# Reshaping a minibinder for an ArsR-type target

Our target was an HTH arsR-type domain-containing protein from unclassified Theionarchaea, possibly just one domain of it.

Target sequence: MRNDIRFSFFAFSHLRKPYIGGGGKRVMLEIFRALSNEYRLQIMELLYKKERRPHELEKELEMTRGGLERHLKQLVDCELIQKVSFIESGRAKVRYSLSEEAEEFFEKVKELTDTFVRTRKTPRDKREQIKLLETQVRTLYESIEEVNRRFKDGNITEREYINIKEGYLKDLIEIEKEMAQLVQPGSRTD

Starting minibinder: QLTEEDWAKLFLSLINMEAASYLAKQAKEAEKKGEDEEEIEELKEEAKEYKEFAQSLLEEVENS

Computed backbone of the complex, before any changes:
């Protein structure tokens, strides 16, 4: 899927641009590259909700401490998050939180992406629709077999048989068209 | 110095990365539920497409 760059330009033209770390092109590219990773974005999401200790992040992200620390360092180095040291029961502990600038920035980003996420049909959504249609097809075949049996047993006339069966066959054709559209390339909403 | 077009590309890149992150989370949830491997791979492939597009936008800004 490809987003319309003109729409994004218009949507962002009135925003105050984040100037974390001075705002030069190189600095801003480093910040946006730090956010160009699904795990680092998930860390930002978790810290947007509240500050967290490393073990809480390990649990939520199901990653090793070493992998987590590499991601956290990248976010700290570009000042998107803060590492806070404190003493608890005589031991040095750390927790992480979003920087003040990052909180405001990330809140706006979340607003813009929520619409995209709500309107996106994933491959999973398409598969669930196909399963529903397959169930309808199975039910229609069962109904056709029942009508065939009633005709064979002499319980309905030939006219009734043809009319009922024609109705079921029309329904099958429409369902097969819908299933074909779901499996075609380019069926995504862009 | 960043132009308005550069800023639009940076934000569009981030929006596509958020989509990639969402799909990656859906793939992980599907793995935990033991869902069909083909469906999981489709989620991962779509996430990869969003990530690659997002990264290409950053390259455009770098090269502008």

All structures, and all verdicts on whether binding rose, fell or held, were computed rather than measured.

## p.Leu12Ile and p.Ser64Trp

Against the target, the p.Leu12Ile, p.Ser64Trp mutant was predicted to perform far worse than the baseline, our starting design. Binder Leu12, in helix 1, had rested against target Ile5 and Ser8, while the terminal Ser64 hydrogen-bonded to target Lys25. No reliable binding arrangement emerged, so we could only suspect isoleucine's branching or tryptophan's bulk.

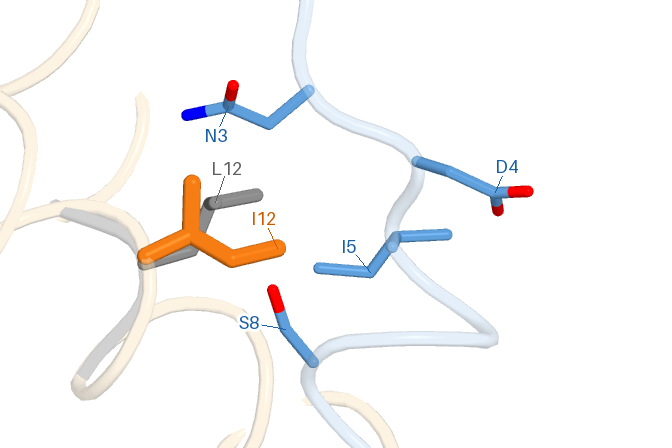
Here p.Leu12Ile is overlaid on the earlier pose near target Ile5 and Ser8, with the old side chain gray, the new one orange and target residues blue. Here and below, any dashes link polar atoms that lie close in one sampled model; only those that persist from model to model count as bonds in the text.

## p.Asp6Glu and p.Glu62Ala

For p.Asp6Glu with p.Glu62Ala, the computed call was binding greatly weakened relative to the baseline. Binder Asp6 had only grazed target Lys25, but Glu62, late in helix 2, had touched target Leu29 and formed a salt bridge with Arg33. The mutant's placement was uncertain, and losing that acid seemed the likelier cause.

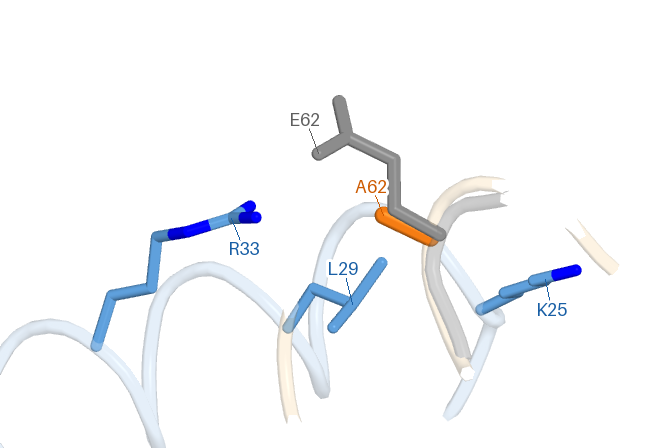
The p.Glu62Ala replacement is superimposed on the earlier pose beside target Lys25, Leu29 and Arg33.

## p.Glu4Phe and p.Phe11Val

With p.Glu4Phe and p.Phe11Val in place, predicted binding fell sharply. Binder position 4 still touched target Phe9 but lost its salt bridge to Lys17. Binder Phe11 had nestled among target Phe12, Phe32 and Phe105, whereas valine reached only Phe12 and Leu15. Valine was probably too short for this aromatic pocket, though the lost charge may also have mattered.

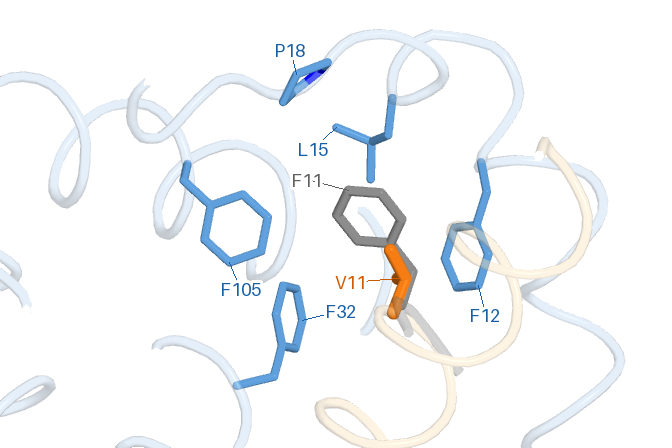
This view shows p.Phe11Val with target Phe12, Leu15, Phe32 and Phe105.

## p.Phe11Met and p.Glu46Ala

The mutant carrying p.Phe11Met and p.Glu46Ala came out at parity with the baseline in predicted affinity. Binder Met11, long and flexible, retained target Phe12 and Phe32 but not Phe105. In helix 2, Ala46 gave up the salt bridge to target Arg120, and the binder shifted. These losses were apparently tolerated or offset, and we stayed with the starting design.

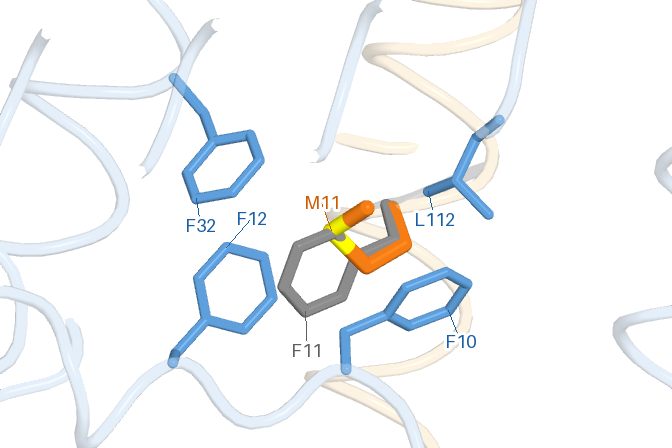
Target Phe12, Phe32 and Leu112 accompany p.Phe11Met, with the old binder overlaid on the new pose.

## p.Gln26Tyr and p.Glu39Asp

Following p.Gln26Tyr and p.Glu39Asp, the complex showed essentially unchanged predicted binding. Binder Gln26 had only brushed target Arg124, and tyrosine found no lasting partner. Binder Glu39 had paired with target Arg127, a link the shorter aspartate lost as the binder repositioned. That salt bridge therefore looked dispensable, and the baseline stood.

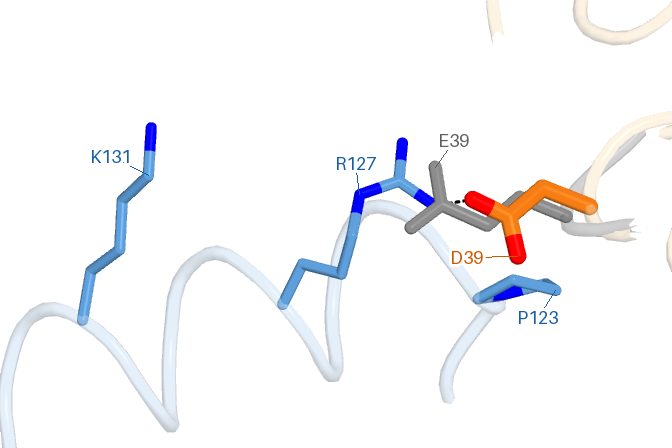
The p.Glu39Asp replacement appears with target Pro123, Arg127 and Lys131.

## p.Phe11Met and p.Ala47Asn

Against the target, the p.Phe11Met, p.Ala47Asn mutant was predicted to outperform the baseline. This time binder Met11 reached target Phe12, Phe32 and Phe105 alike. In helix 2, where Ala47 had made no persistent contact, asparagine's amide hydrogen-bonded to target Glu38. That bond was a plausible source of the gain, but neither replacement was tested alone. Both entered the new baseline.

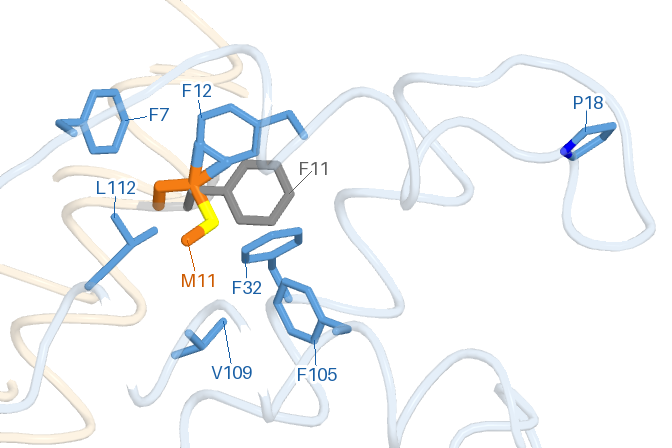
Here p.Phe11Met is seen among target Phe12, Phe32, Phe105 and their neighbors.

## p.Glu18Arg and p.Leu23Tyr

For p.Glu18Arg with p.Leu23Tyr, the computed call was binding about unchanged from the new baseline. Binder Glu18, midway along helix 1, had leaned on target Leu41. Arginine kept that contact and added salt bridges to target Glu45 and Asp114 and a hydrogen bond to Thr113, although it approached the positive Lys110. Binder Tyr23 engaged target Arg120 and the Lys121 backbone, where leucine had been idle.

So why no gain? Perhaps losses elsewhere canceled it: binder Met11 left target Phe105, and binder Lys25 left target Glu45. Neither replacement was retained from this mutant.

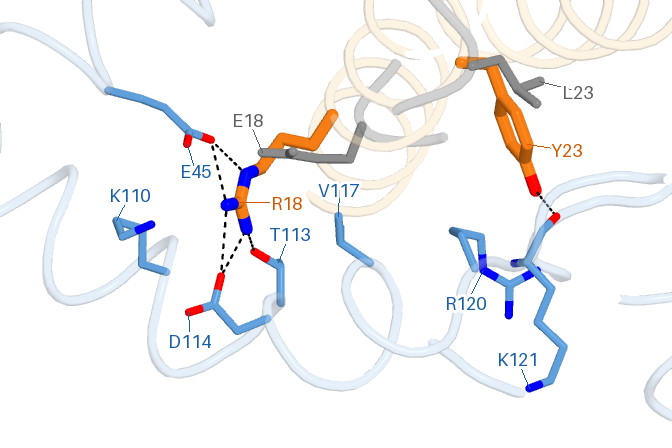
Both p.Glu18Arg and p.Leu23Tyr are drawn with target Glu45, Lys110, Asp114, Arg120 and Lys121.

## p.Glu18Ala and p.Ala20Leu

With p.Glu18Ala and p.Ala20Leu in place, predicted binding dropped steeply. Binder Glu18 had lain against target Leu41, and Ala20 had just skimmed target Glu38. The mutant had no dependable docking geometry. Shortening position 18 may have left a gap, or leucine may have crowded position 20.

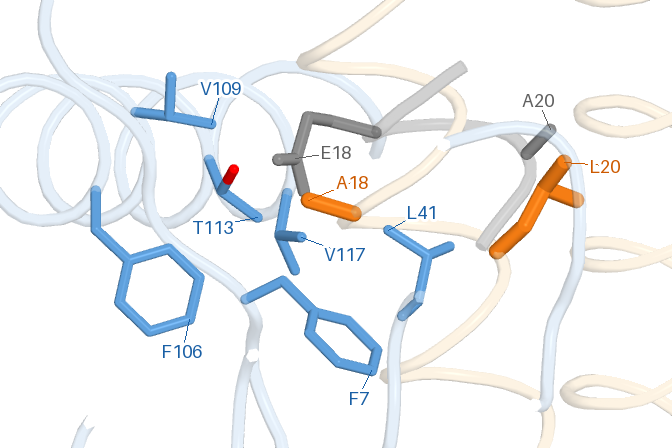
The p.Glu18Ala and p.Ala20Leu replacements appear with target Phe7, Leu41, Thr113 and Val117.

## p.Met17Thr and p.Ala19Pro

The mutant combining p.Met17Thr and p.Ala19Pro suffered a large loss of predicted affinity. Binder Met17 had stretched across target Ser36 and Asn37, and Ala19 had met target Phe116. No convincing complex remained to inspect. Proline lacks the backbone hydrogen a helix needs, so it plausibly disrupted helix 1, and threonine offered less reach than methionine.

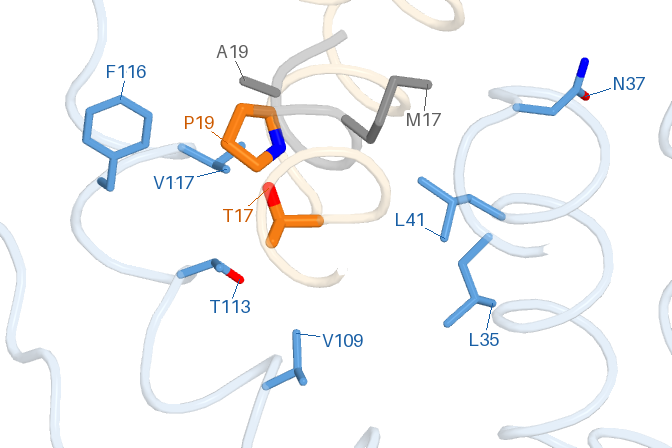
Here p.Met17Thr and p.Ala19Pro are overlaid on the earlier pose near target Asn37, Leu41 and Phe116.

## p.Leu2Gly and p.Glu62Lys

Following p.Leu2Gly and p.Glu62Lys, the complex showed severely impaired predicted binding. Binder Leu2, in the opening loop, had covered target Lys25 and Met28, and glycine had no side chain to offer. Binder Lys62 put a positive charge where glutamate had paired with target Arg33. Either could explain why no clear binding mode was found.

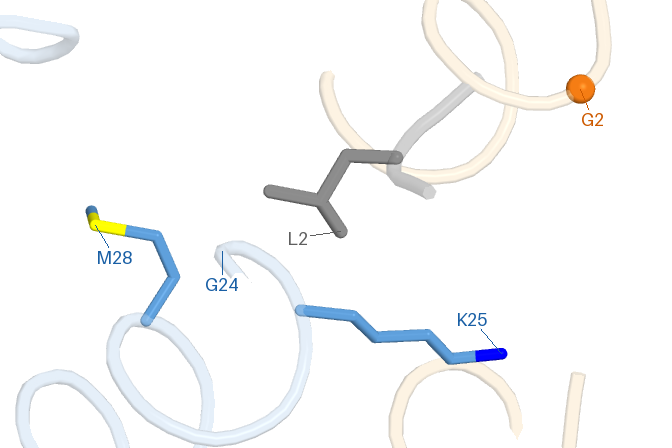
The p.Leu2Gly replacement is superimposed on the earlier pose by target Gly24, Lys25 and Met28.

## p.Lys25Arg and p.Glu35Gln

Against the target, the p.Lys25Arg, p.Glu35Gln mutant was predicted to perform on par with the baseline. At binder position 25, arginine preserved the contact with target Gln42 but not the salt bridge to target Glu45, suggesting that pairing was not essential. Binder position 35, in the connecting loop, had no stable partner before or after. We kept the baseline.

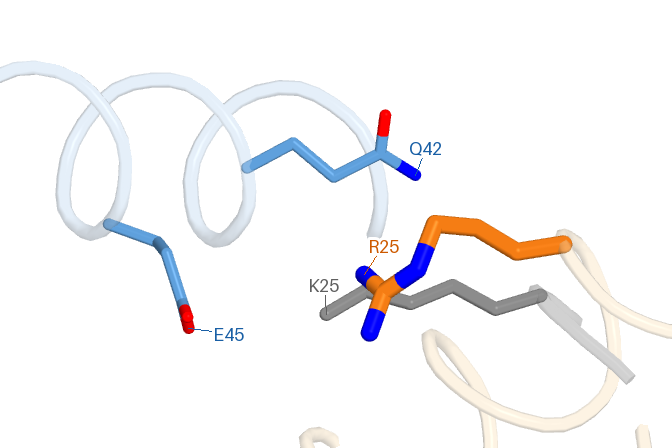
This close-up shows p.Lys25Arg with target Gln42 and Glu45.

## p.Lys25Phe and p.Val61Glu

For p.Lys25Phe with p.Val61Glu, the computed call was binding much weaker than the baseline's. Binder Lys25 had faced the polar target residues Gln42 and Glu45. Binder Val61 had packed against target Leu29 and Lys25, also hydrogen-bonding to the latter through its backbone. The mutant could not be placed with confidence. An oily ring on a polar patch and a charge beside leucine both seemed poor matches.

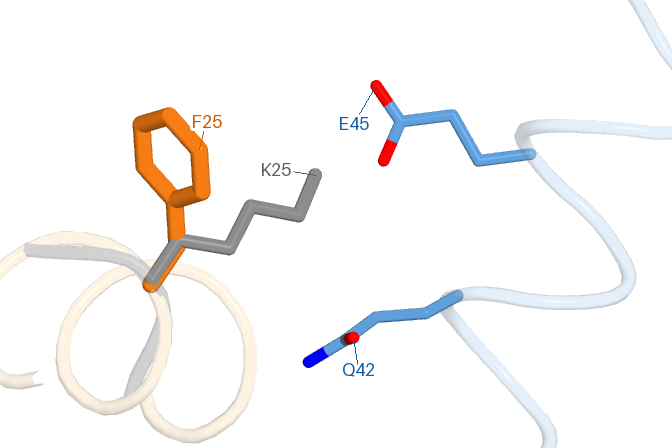
Here p.Lys25Phe is overlaid on the earlier pose next to target Gln42 and Glu45.

## p.Leu10Ile and p.Gln26Asp

With p.Leu10Ile and p.Gln26Asp in place, predicted binding fell a long way. Binder Leu10 had pressed against target Phe32, while Gln26 had no regular partner. With the mutant's position unresolved, contacts explained little. Isoleucine and aspartate both favor helices less than the residues they replaced, so helix 1 itself may have suffered.

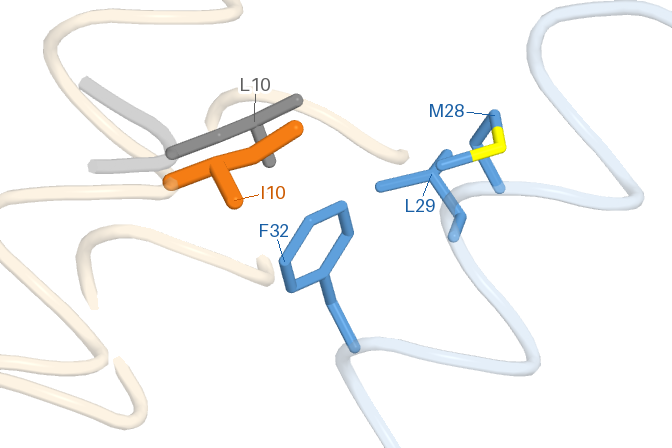
The p.Leu10Ile replacement is shown with target Met28, Leu29 and Phe32.

## p.Met17Glu and p.Lys32Tyr

The mutant bearing p.Met17Glu and p.Lys32Tyr took a heavy loss in predicted affinity, and no trustworthy pose emerged. Binder Met17 had lain along target Ser36 and Asn37, so glutamate may have been repelled by nearby Glu38. Binder Lys32, late in helix 1, had formed a salt bridge with target Glu62, which uncharged tyrosine could not supply.

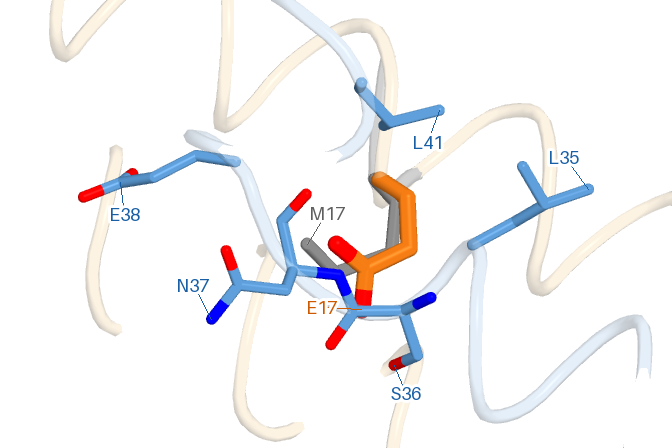
Here p.Met17Glu is superimposed on the earlier pose near target Ser36, Asn37, Glu38 and Leu41.

## p.Glu18Arg and p.Tyr22Leu

Following p.Glu18Arg and p.Tyr22Leu, the complex showed improved predicted binding. Binder Arg18 exchanged glutamate's contact with target Leu41 for packing against Phe106, Lys110 and Thr113. It again formed salt bridges with target Glu45 and Asp114, despite Lys110's like charge, while binder Lys25 lost its partners. Binder Tyr22 had rested on target Val117, whereas leucine merely grazed Thr113 and Asp114.

Remember that Arg18 had brought no gain alongside Tyr23. The smaller Leu22 may have let it settle better, but we could only credit the pair. Both replacements joined the baseline.

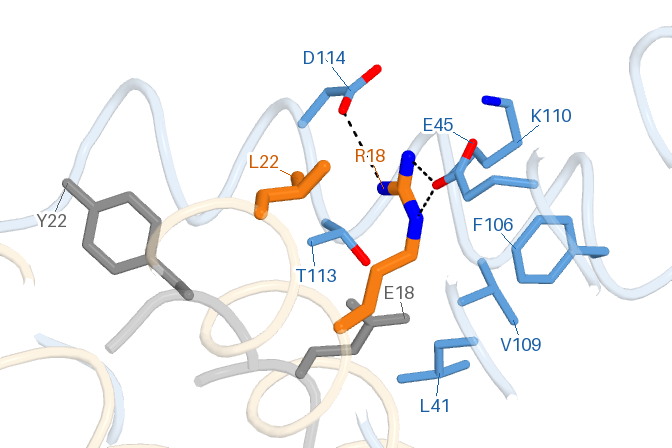
Both p.Glu18Arg and p.Tyr22Leu appear with target Glu45, Phe106, Lys110, Thr113 and Asp114.

## p.Ile15Val and p.Ala24Gln

Against the target, the p.Ile15Val, p.Ala24Gln mutant was predicted to roughly match this baseline. Binder Val15 kept target Thr113 and Phe116 but traded Leu112 for Phe12. Binder Gln24 hydrogen-bonded to target Glu38 and Gln42, where alanine had scarcely reached Glu38. Meanwhile, binder Lys28 lost its salt bridge to target Glu62. Gains and losses may have balanced, and neither replacement was adopted.

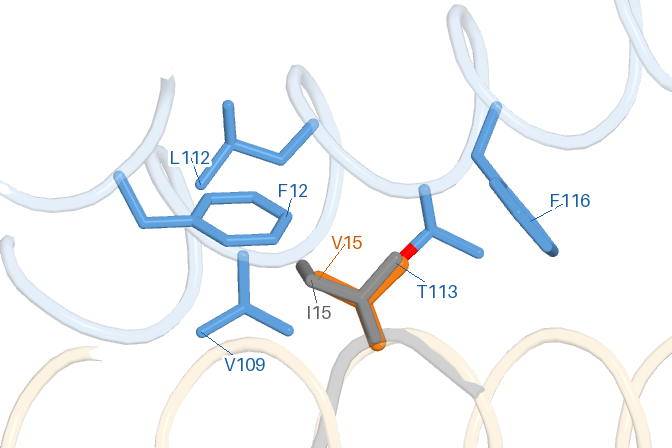
This view shows p.Ile15Val with target Phe12, Leu112, Thr113 and Phe116.

## What the target wanted

Our best design carried p.Phe11Met, p.Glu18Arg, p.Tyr22Leu and p.Ala47Asn, and was predicted to bind better than the starting design, with a confidently modeled interface.

Final sequence: QLTEEDWAKLMLSLINMRAASLLAKQAKEAEKKGEDEEEIEELKEENKEYKEFAQSLLEEVENS

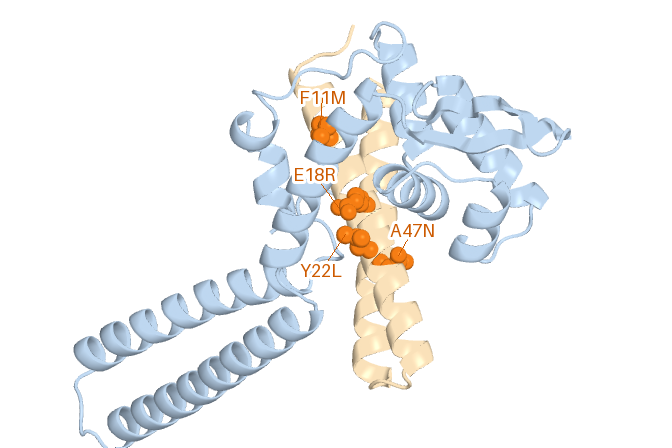
The whole final complex shows the target in pale blue, the binder in pale orange and the side chains changed from the start as orange spheres.

So what did the predictions favor? First came a hydrophobic face on helix 1. Binder Leu2, Trp7, Leu10, Met11, Leu14 and Ile15 covered a target surface including Met28, Phe32, Phe105 and Phe116. Position 11 suited a long or large nonpolar side chain, position 15 tolerated valine, and position 17 did best as methionine.

Around that core, they favored complementary polar groups: binder Arg18, accompanied by Leu22, reaching target Glu45 and Asp114; binder Asn47 bonding to target Glu38; and binder Glu62 facing target Arg33. The binder's tail met target Lys25 and Leu29 through Val61 and Ser64. Salt bridges from binder positions 25, 39 and 46 looked more negotiable.

Finally, because replacements always came in pairs, the warnings remained inferences. The predictions argued against proline within helix 1, against shrinking binder positions 2, 11, 17 or 18 to small residues, against acids at 17 or 61, and against removing or reversing the charge at 62.